Design review of a minibinder against phosphoribosyl-AMP cyclohydrolase

The target is bacterial phosphoribosyl-AMP cyclohydrolase: MTATAIDETDRFSPRFDDRGLIPAIAVEATTGQVLMLAYMTAEAIERTLTTGEVHYWSRSRGELWHKGATSGHTQKLVEMRVDCDQDTVLVRVEQSGPACHTGRPDCFYRKVEGPPTAPSLSFDANAPSPCRQTDRS

The starting binder is: SSKEIVKLVRKYFKQGYKVKLMDNFDGEVFVDVFEPGSDKRVESFPLAKFTPKDAKKLLELLVKNGAISEEIAKRTFEIFVRVAKNR

Modelled complex:
């Protein structure tokens, strides 16, 4: 008996890394804007599907994280998808307010540009002004 | 120091600035200050670097000024305590 290949099966079999995590890409459902990348455990996936609100795993906190629970900037799940080998999750969401803690719509607000040997960052045209680095890097 | 940050946030509230709790790409909680009438962020302070006493004072200040509910303050402080224990 031959098992169906991971990229041809209809079974949801997410492949977690050796930390028990799978990367999750959040995309705004209406516009298609990529909002952020974070990580999920099996529990985060289950909680997201159960509640209809996206939950991630916080690597720094070591615990389940309900995106936007403290800010109100939650992500209402429209659909969850996986890539071909099921080792990445994509969540299409209705984003309440800015997805990024900087107050910007997404976390990818800086373009890498300049010569390949000395690249630099430029900010999106209509994004908030660059913040001072008030936290030490 | 976190004591100085609490004093600074109190001053920002008196000046009409918006102060919000924000979570980043990894669920870390920040206290962010935004200019009145714009979305320009002028300060960002990681809550995890506060002392427990000052974190509690900050959250009480945010509740007093209507920036967050008592329920959000309680939940946020519980996150703060768990993060402190994991260090």
């Amino acid at each position: 008996m031959t098992a169906t290949a991971i990229d041809e099966t209809d079974r949801f079999s997410p492949r977690f890394d050796d930390r028990g995590l799978i990367p999750a890409i959040a995309v705004e459902a209406t516009t298609g804007q990529v909002l952020m990348l974070a990580y999920m455990t099996a529990e985060a996936i289950e909680r997201t599907l159960t509640t209809g609100e996206v939950h991630y795993w916080s690597r720094s906190r070591g615990e389940l994280w309900h995106k936007g629970a403290t800010s109100g900037h939650t992500q209402k799940l429209v659909e969850m998808r996986v890539d071909c080998d099921q080792d990445t999750v994509l969540v299409r969401v209705e984003q309440s307010g800015p997805a990024c803690h900087t107050g910007r719509p997404d976390c990818f607000y800086r373009k890498v540009e300049g010569p390949p040997t000395a690249p630099s960052l430029s900010f999106d045209a209509n994004a908030p002004s660059p913040c001072r680095q008030t936290d030490r890097s | 120091s976190s004591k100085e940050i609490v004093k600074l946030v109190r001053k920002y509230f008196k000046q009409g600035y918006k102060v919000k709790l924000m979570d980043n790409f990894d669920g870390e909680v920040f206290v962010d200050v935004f200019e009145p009438g714009s979305d320009k962020r002028v300060e960002s302070f990681p809550l995890a670097k506060f002392t427990p006493k000052d974190a509690k004072k900050l959250l009480e200040l945010l509740v007093k000024n209507g920036a967050i509910s008592e329920e959000i303050a309680k939940r946020t402080f519980e996150i703060f305590v768990r993060v402190a224990k994991n260090r």

All structures and binding effects described here are computed, not measured.

The first variant makes two loop mutations, F25S and D39N. F25 grazes target M36, L37, A38 and W65, and D39 grazes target P128. The variant's predicted grip on the target tightens, and it becomes the parent. S25 keeps the light contacts and adds target C107, while N39 has no lasting partner. These small differences do not explain the gain.

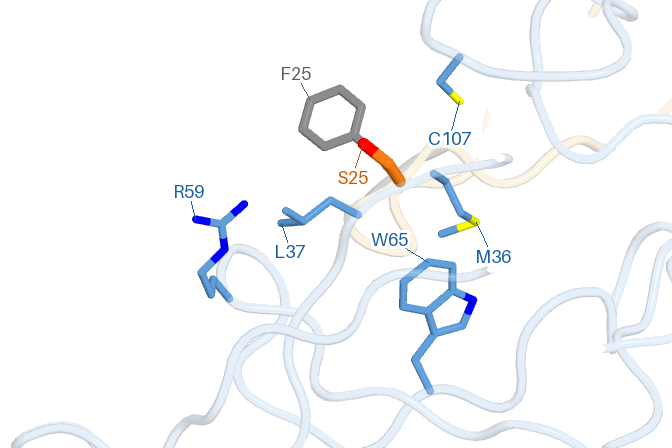
F25S near target M36, L37, W65 and C107, with the old side chain gray, the new one orange and target residues blue. Dashes in these pictures mark polar contacts in a single prediction; the text follows the consensus of the predictions, so the two can differ.

D23F and D32Q alter two strands. D23 forms a salt bridge with target K67 and hydrogen-bonds to W65 and the G68 backbone; D32 brushes target H101. The binder with both is predicted to underperform the parent badly. It cannot be placed reliably, probably in part because phenylalanine cannot replace the carboxylate's polar bonds.

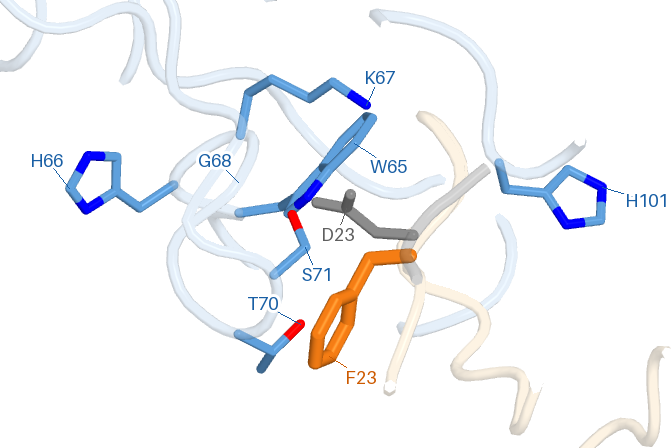
D23F laid onto the parent's pose, beside target W65, K67 and G68.

L21H, R41L, I79T and R82E come together. L21 rests on target T70, R41 hydrogen-bonds to target H101, and in helix 3, I79 lies against target R61 while R82 pairs with target E63. Seemingly, the variant's modelled affinity is lower than the parent's. H21 and T79 keep their partners, but L41 loses the hydrogen bond and E82 the salt bridge. Those losses may outweigh a new bond from binder D32 to target H101.

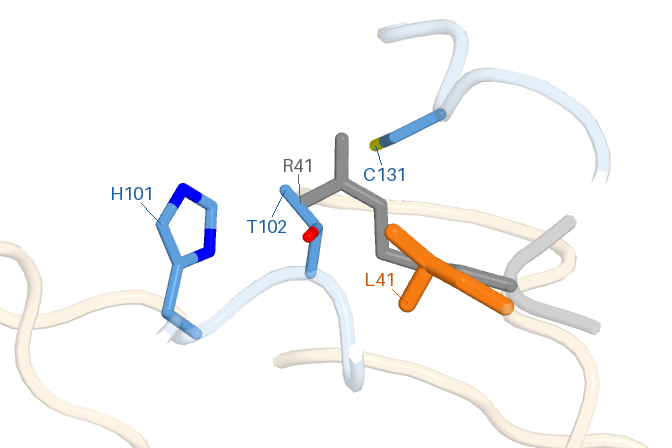
R41L beside target H101, T102 and C131.

D26Q is paired with I79H, at the contact with target R61. Loop residue D26 hydrogen-bonds along target S58, R59 and S60 and forms a salt bridge with R59. For this variant, the interface is predicted to bind far worse. No dependable complex emerges, leaving each mutation's share unclear.

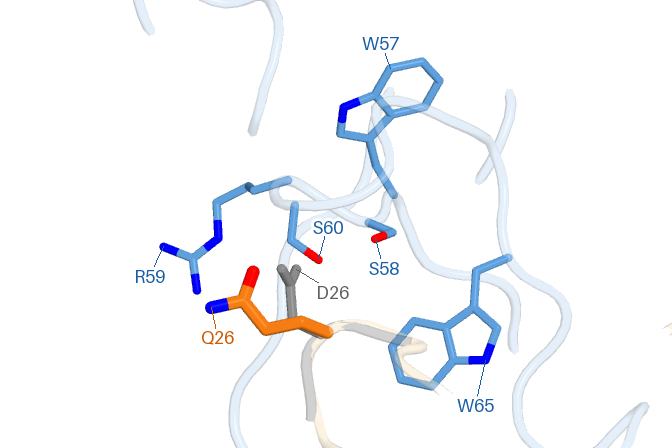
D26Q beside target S58, R59 and S60.

D26Q returns with E43N, in strand 3, where E43 skims target C131. The computed grip loosens. Q26 keeps backbone hydrogen bonds to target S58 and S60 but loses the salt bridge and side-chain bonds, a likely cost of a longer, neutral residue. The milder decline suggests that I79H adds to the previous variant's loss.

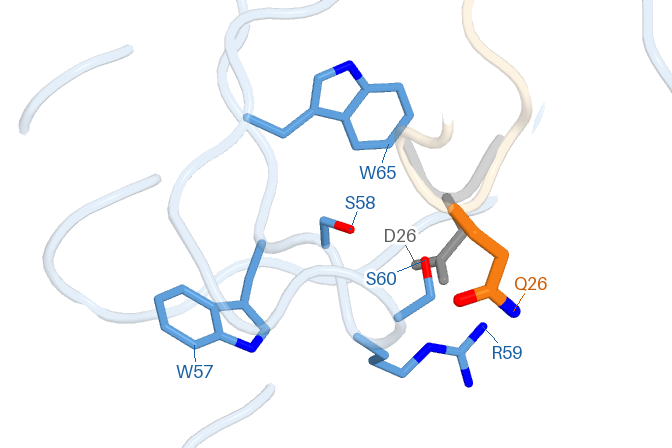
D26Q with target W57 through S60 and W65.

D23Q, S25E and I72T change the partner of target K67, the serine near target M36, and a helix 3 contact with target T70. The binder with these is expected to fall far short of the parent. Its placement is uncertain; neutralizing position 23 and putting charge beside a hydrophobic patch could both hurt.

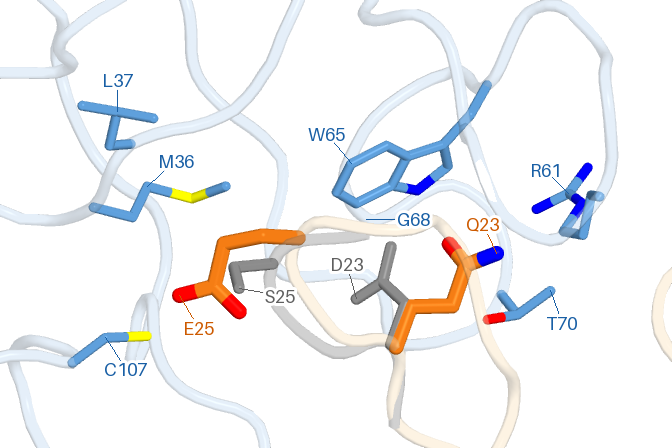
S25E and D23Q laid onto the parent's pose, near target M36, W65 and G68.

L21V, D26N, D32E and I72Y follow. L21 and I72 touch target T70, D26 pairs with target R59, and D32 grazes target H101. Predicted affinity appears far lower than the parent's, with no trustworthy pose. Asparagine keeps aspartate's size without its charge, which may matter at 26, but the other mutations cloud that reading.

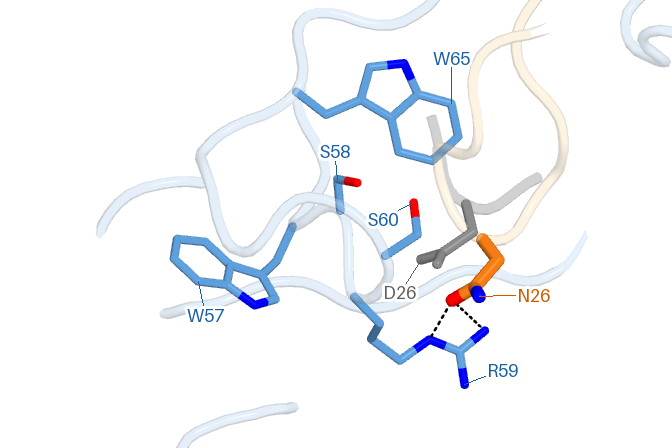
D26N beside target S58, R59 and S60.

N24D and S25E place two acids side by side. N24 leans on target H101, and S25 lightly meets the target patch around M36. For this variant, the modelled interface binds far worse. The binder shifts: D24 meets target R61, E25 bonds to target S58 through S60, and binder I79 and R82 lose their packing. The added charge may draw this segment toward the target's arginines at the expense of helix 3.

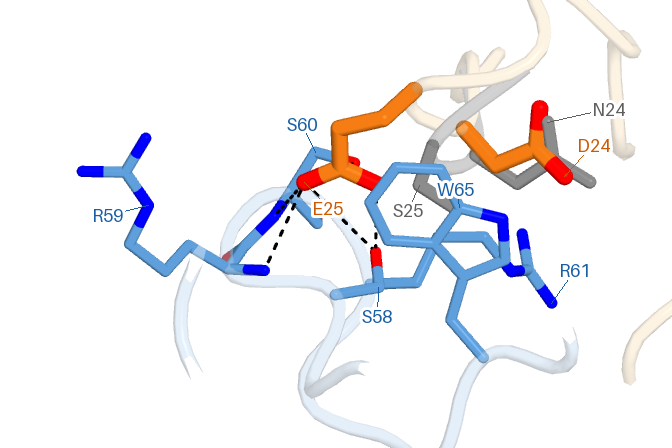
S25E and N24D near target S58 through R61, with the parent laid onto the new pose.

D23Q and I79N put amides in place of the acid facing target K67 and the isoleucine against target R61. The predicted grip loosens sharply, and no binding mode stands out. Lost charge and lost nonpolar packing are both plausible causes.

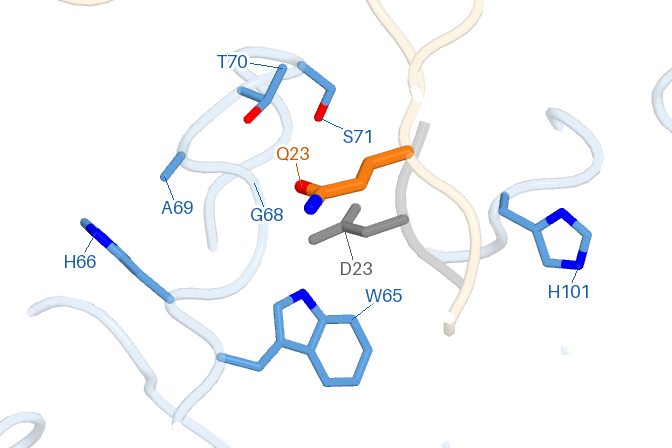
D23Q beside target W65, G68 and T70.

Y12T, D23Q and I79Y revisit those two contacts and add a helix 1 position with no regular target partner. The binder with all three greatly underperforms the parent in the prediction. Again there is no reliable pose, and the recurring D23Q is a natural suspect.

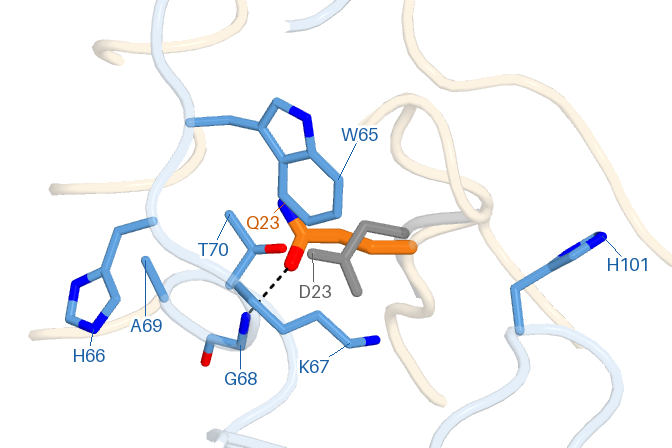
D23Q among target W65, K67 and G68.

Y12M, F30A and E43K are combined. Y12 has no settled contact, F30 in strand 2 lies against target H101, and E43 skims target C131. Seemingly, computed affinity is far below the parent's. None of the new residues holds a contact, although binder R75 gains a bond to the target A69 backbone. Removing the aromatic ring probably costs packing, and the charge reversal may contribute.

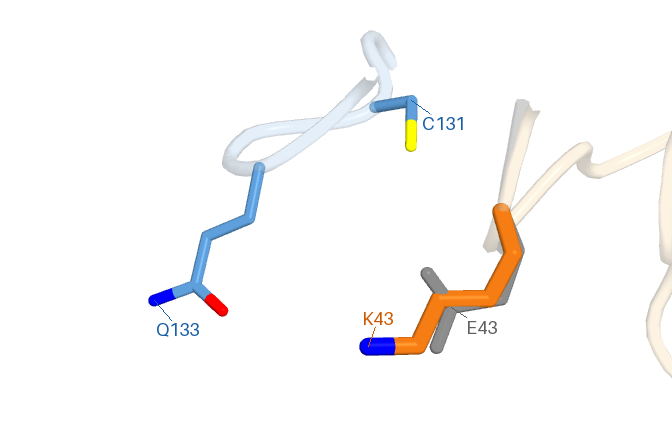
E43K near target C131 and Q133.

L21Y, D23T, G27A and K40M replace residues that meet target T70, K67, R61 and S129, respectively, G27 through a backbone hydrogen bond. For this variant, the interface is expected to bind much worse. Its geometry is unresolved. Threonine lacks the carboxylate, and alanine might strain a turn suited to glycine.

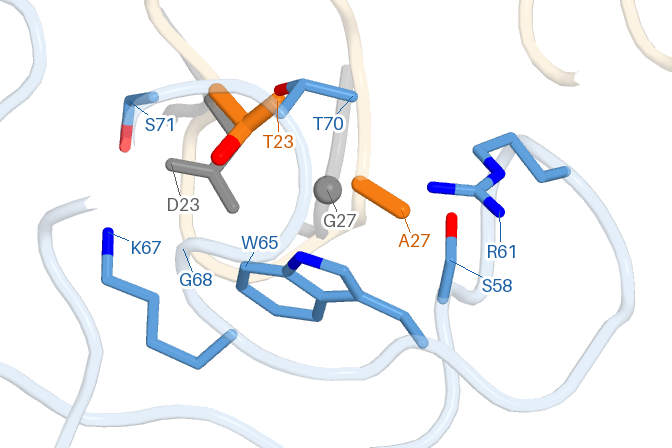
D23T and G27A laid onto the parent's pose, near target R61, W65 and K67.

D26I and F45Y change the partner of target R59 and a strand 3 residue without a persistent contact. The modelled grip loosens greatly. No convincing complex forms, plausibly because isoleucine offers the target loop neither charge nor side-chain hydrogen bonds.

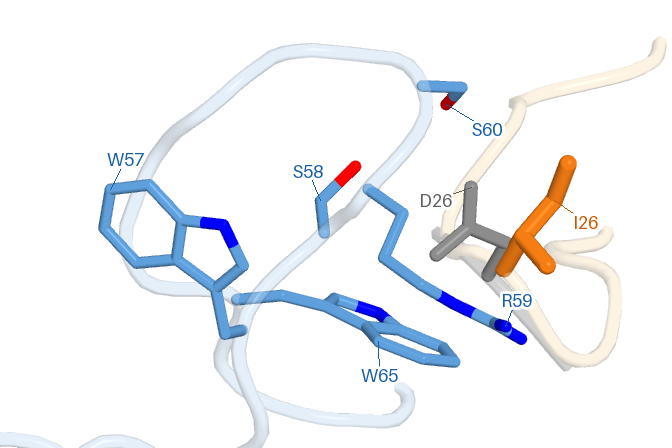
D26I beside target S58, R59 and S60.

D23Q and S25E now appear as a pair, replacing the acid at target K67 and the serine near target M36. The binder with both is predicted to trail the parent by far, and its position is again indeterminate. A large loss therefore does not require I72T, though these two mutations remain unseparated.

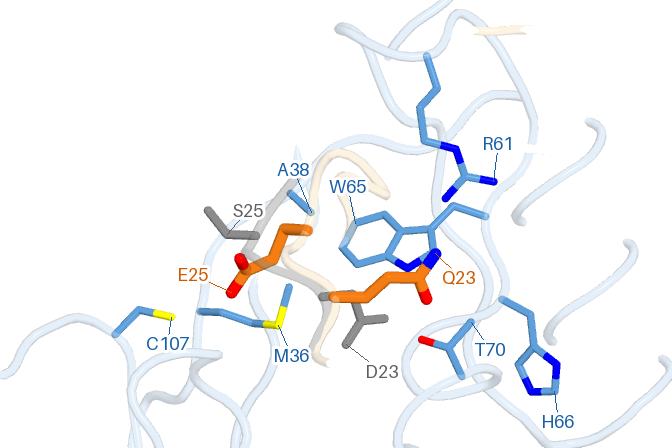
D23Q and S25E laid onto the parent's pose, near target M36, W65 and T70.

M22I and F34S alter hydrophobic strand residues. M22 nestles against target H73 and H101, and F34 covers target T102 and G103. Predicted affinity seems much lower than the parent's, with no secure placement. Branched isoleucine may lack methionine's reach, while serine offers little of the ring's surface.

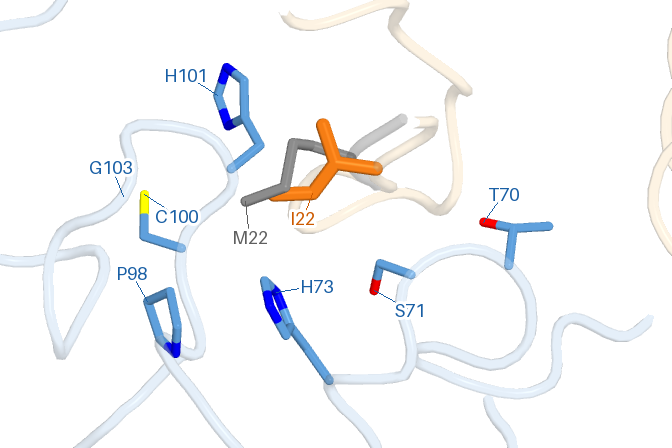
M22I beside target H73, P98 and H101.

M22F changes the same contact with the target histidines, alongside E43K near target C131. For this variant, the computed interface binds worse. F22 additionally reaches target P98 and G103, K43 has no stable partner, and binder R41 switches from the side chain of target H101 to its backbone. The rigid ring may fit less comfortably despite touching more, or E43K may be responsible.

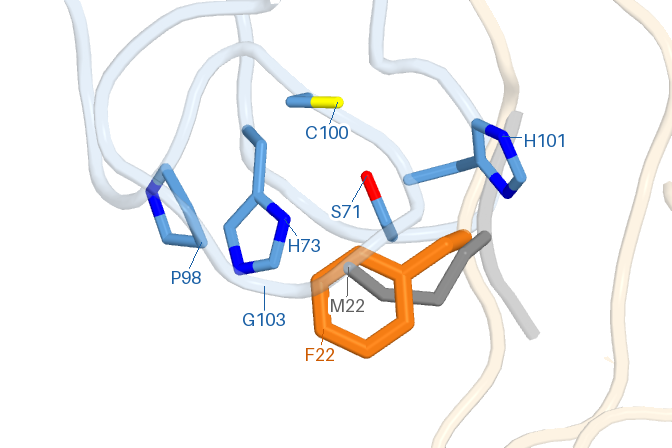
M22F among target H73, P98, H101 and G103.

D23E, V29T and R75N are made on the same parent, which still carries only F25S and D39N. D23 bonds to target W65, K67 and G68, V29 in strand 2 lacks a regular partner, and R75 in helix 3 brushes target A69. The predicted grip tightens, and this variant becomes the parent. E23 keeps the salt bridge and extends its hydrogen bonds to target A69 and T70. Binder T29 also bonds to target T70, and binder T76 settles against it, though R82 loses packing with target E63. The longer acid and new hydroxyl plausibly suit this polar loop, but neither is tested alone.

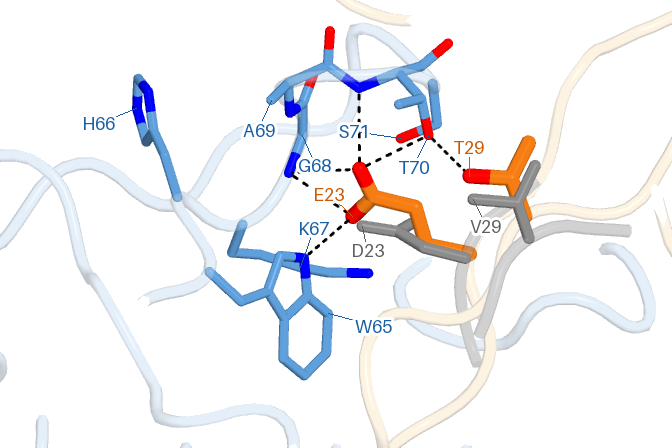
D23E and V29T beside target W65, K67, A69 and T70.

L21N, D32N, F45Y and K85A come next. L21 grazes target T70 and S71, D32 grazes target H101, and F45 and K85 make no lasting contact. The binder with these is predicted to outbind the parent, and all four are kept. N21 and N32 hydrogen-bond to the backbones of target T70 and H101, respectively, while Y45 and A85 stay unengaged. Binder M22 reaches target P98, E23 gains bonds to target S71 but loses its salt bridge, and R41 stops bonding to target H101. The short amides, able to both donate and accept hydrogen bonds, may account for the net gain.

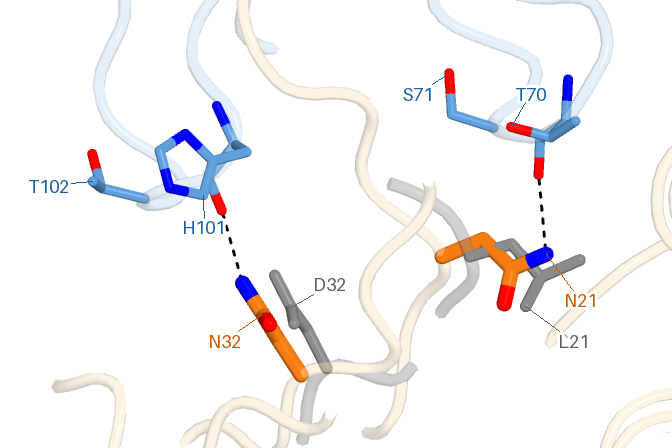
L21N and D32N beside target T70, S71 and H101.

This variant is the best overall, with a confidently modelled interface and far better predicted binding than the start. It carries L21N, D23E, F25S, V29T, D32N, D39N, F45Y, R75N and K85A: SSKEIVKLVRKYFKQGYKVKNMENSDGETFVNVFEPGSNKRVESYPLAKFTPKDAKKLLELLVKNGAISEEIAKNTFEIFVRVAANR

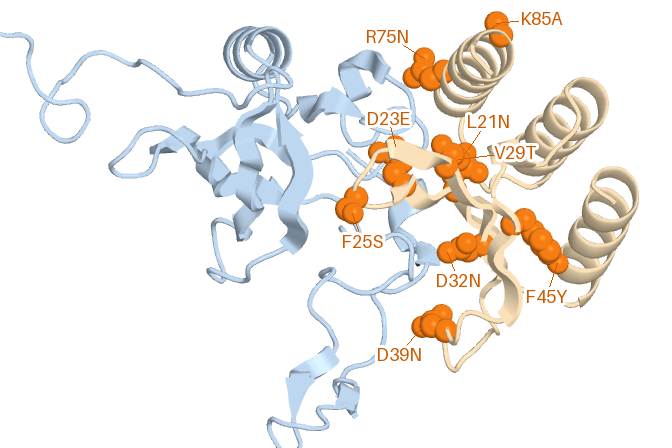
The final complex, with the target pale blue, the binder pale orange and side chains that differ from the start as orange spheres.

The predictions favor acids at binder positions 23 and 26: a glutamate bonding to target W65 and the G68 to S71 loop, and an aspartate holding target S58 to S60. Every variant that neutralizes either is predicted to bind worse, although at 23 the hydrogen bonds appear to matter more than the salt bridge. Short polar residues at binder 21, 29 and 32 add bonds to target T70 and H101. Nonpolar packing is favored from binder M22, F30 and F34 around target H73 and H101 to G103, and from binder I79 and V83 against target R61, with binder R82 supplying a positive partner for target E63.

The predictions disfavor extra acids at binder 24 and 25, small residues at 30 and 34, and replacement of M22 or I79. Because every variant combines mutations, these preferences are inferred, with the most consistent evidence at 23 and 26.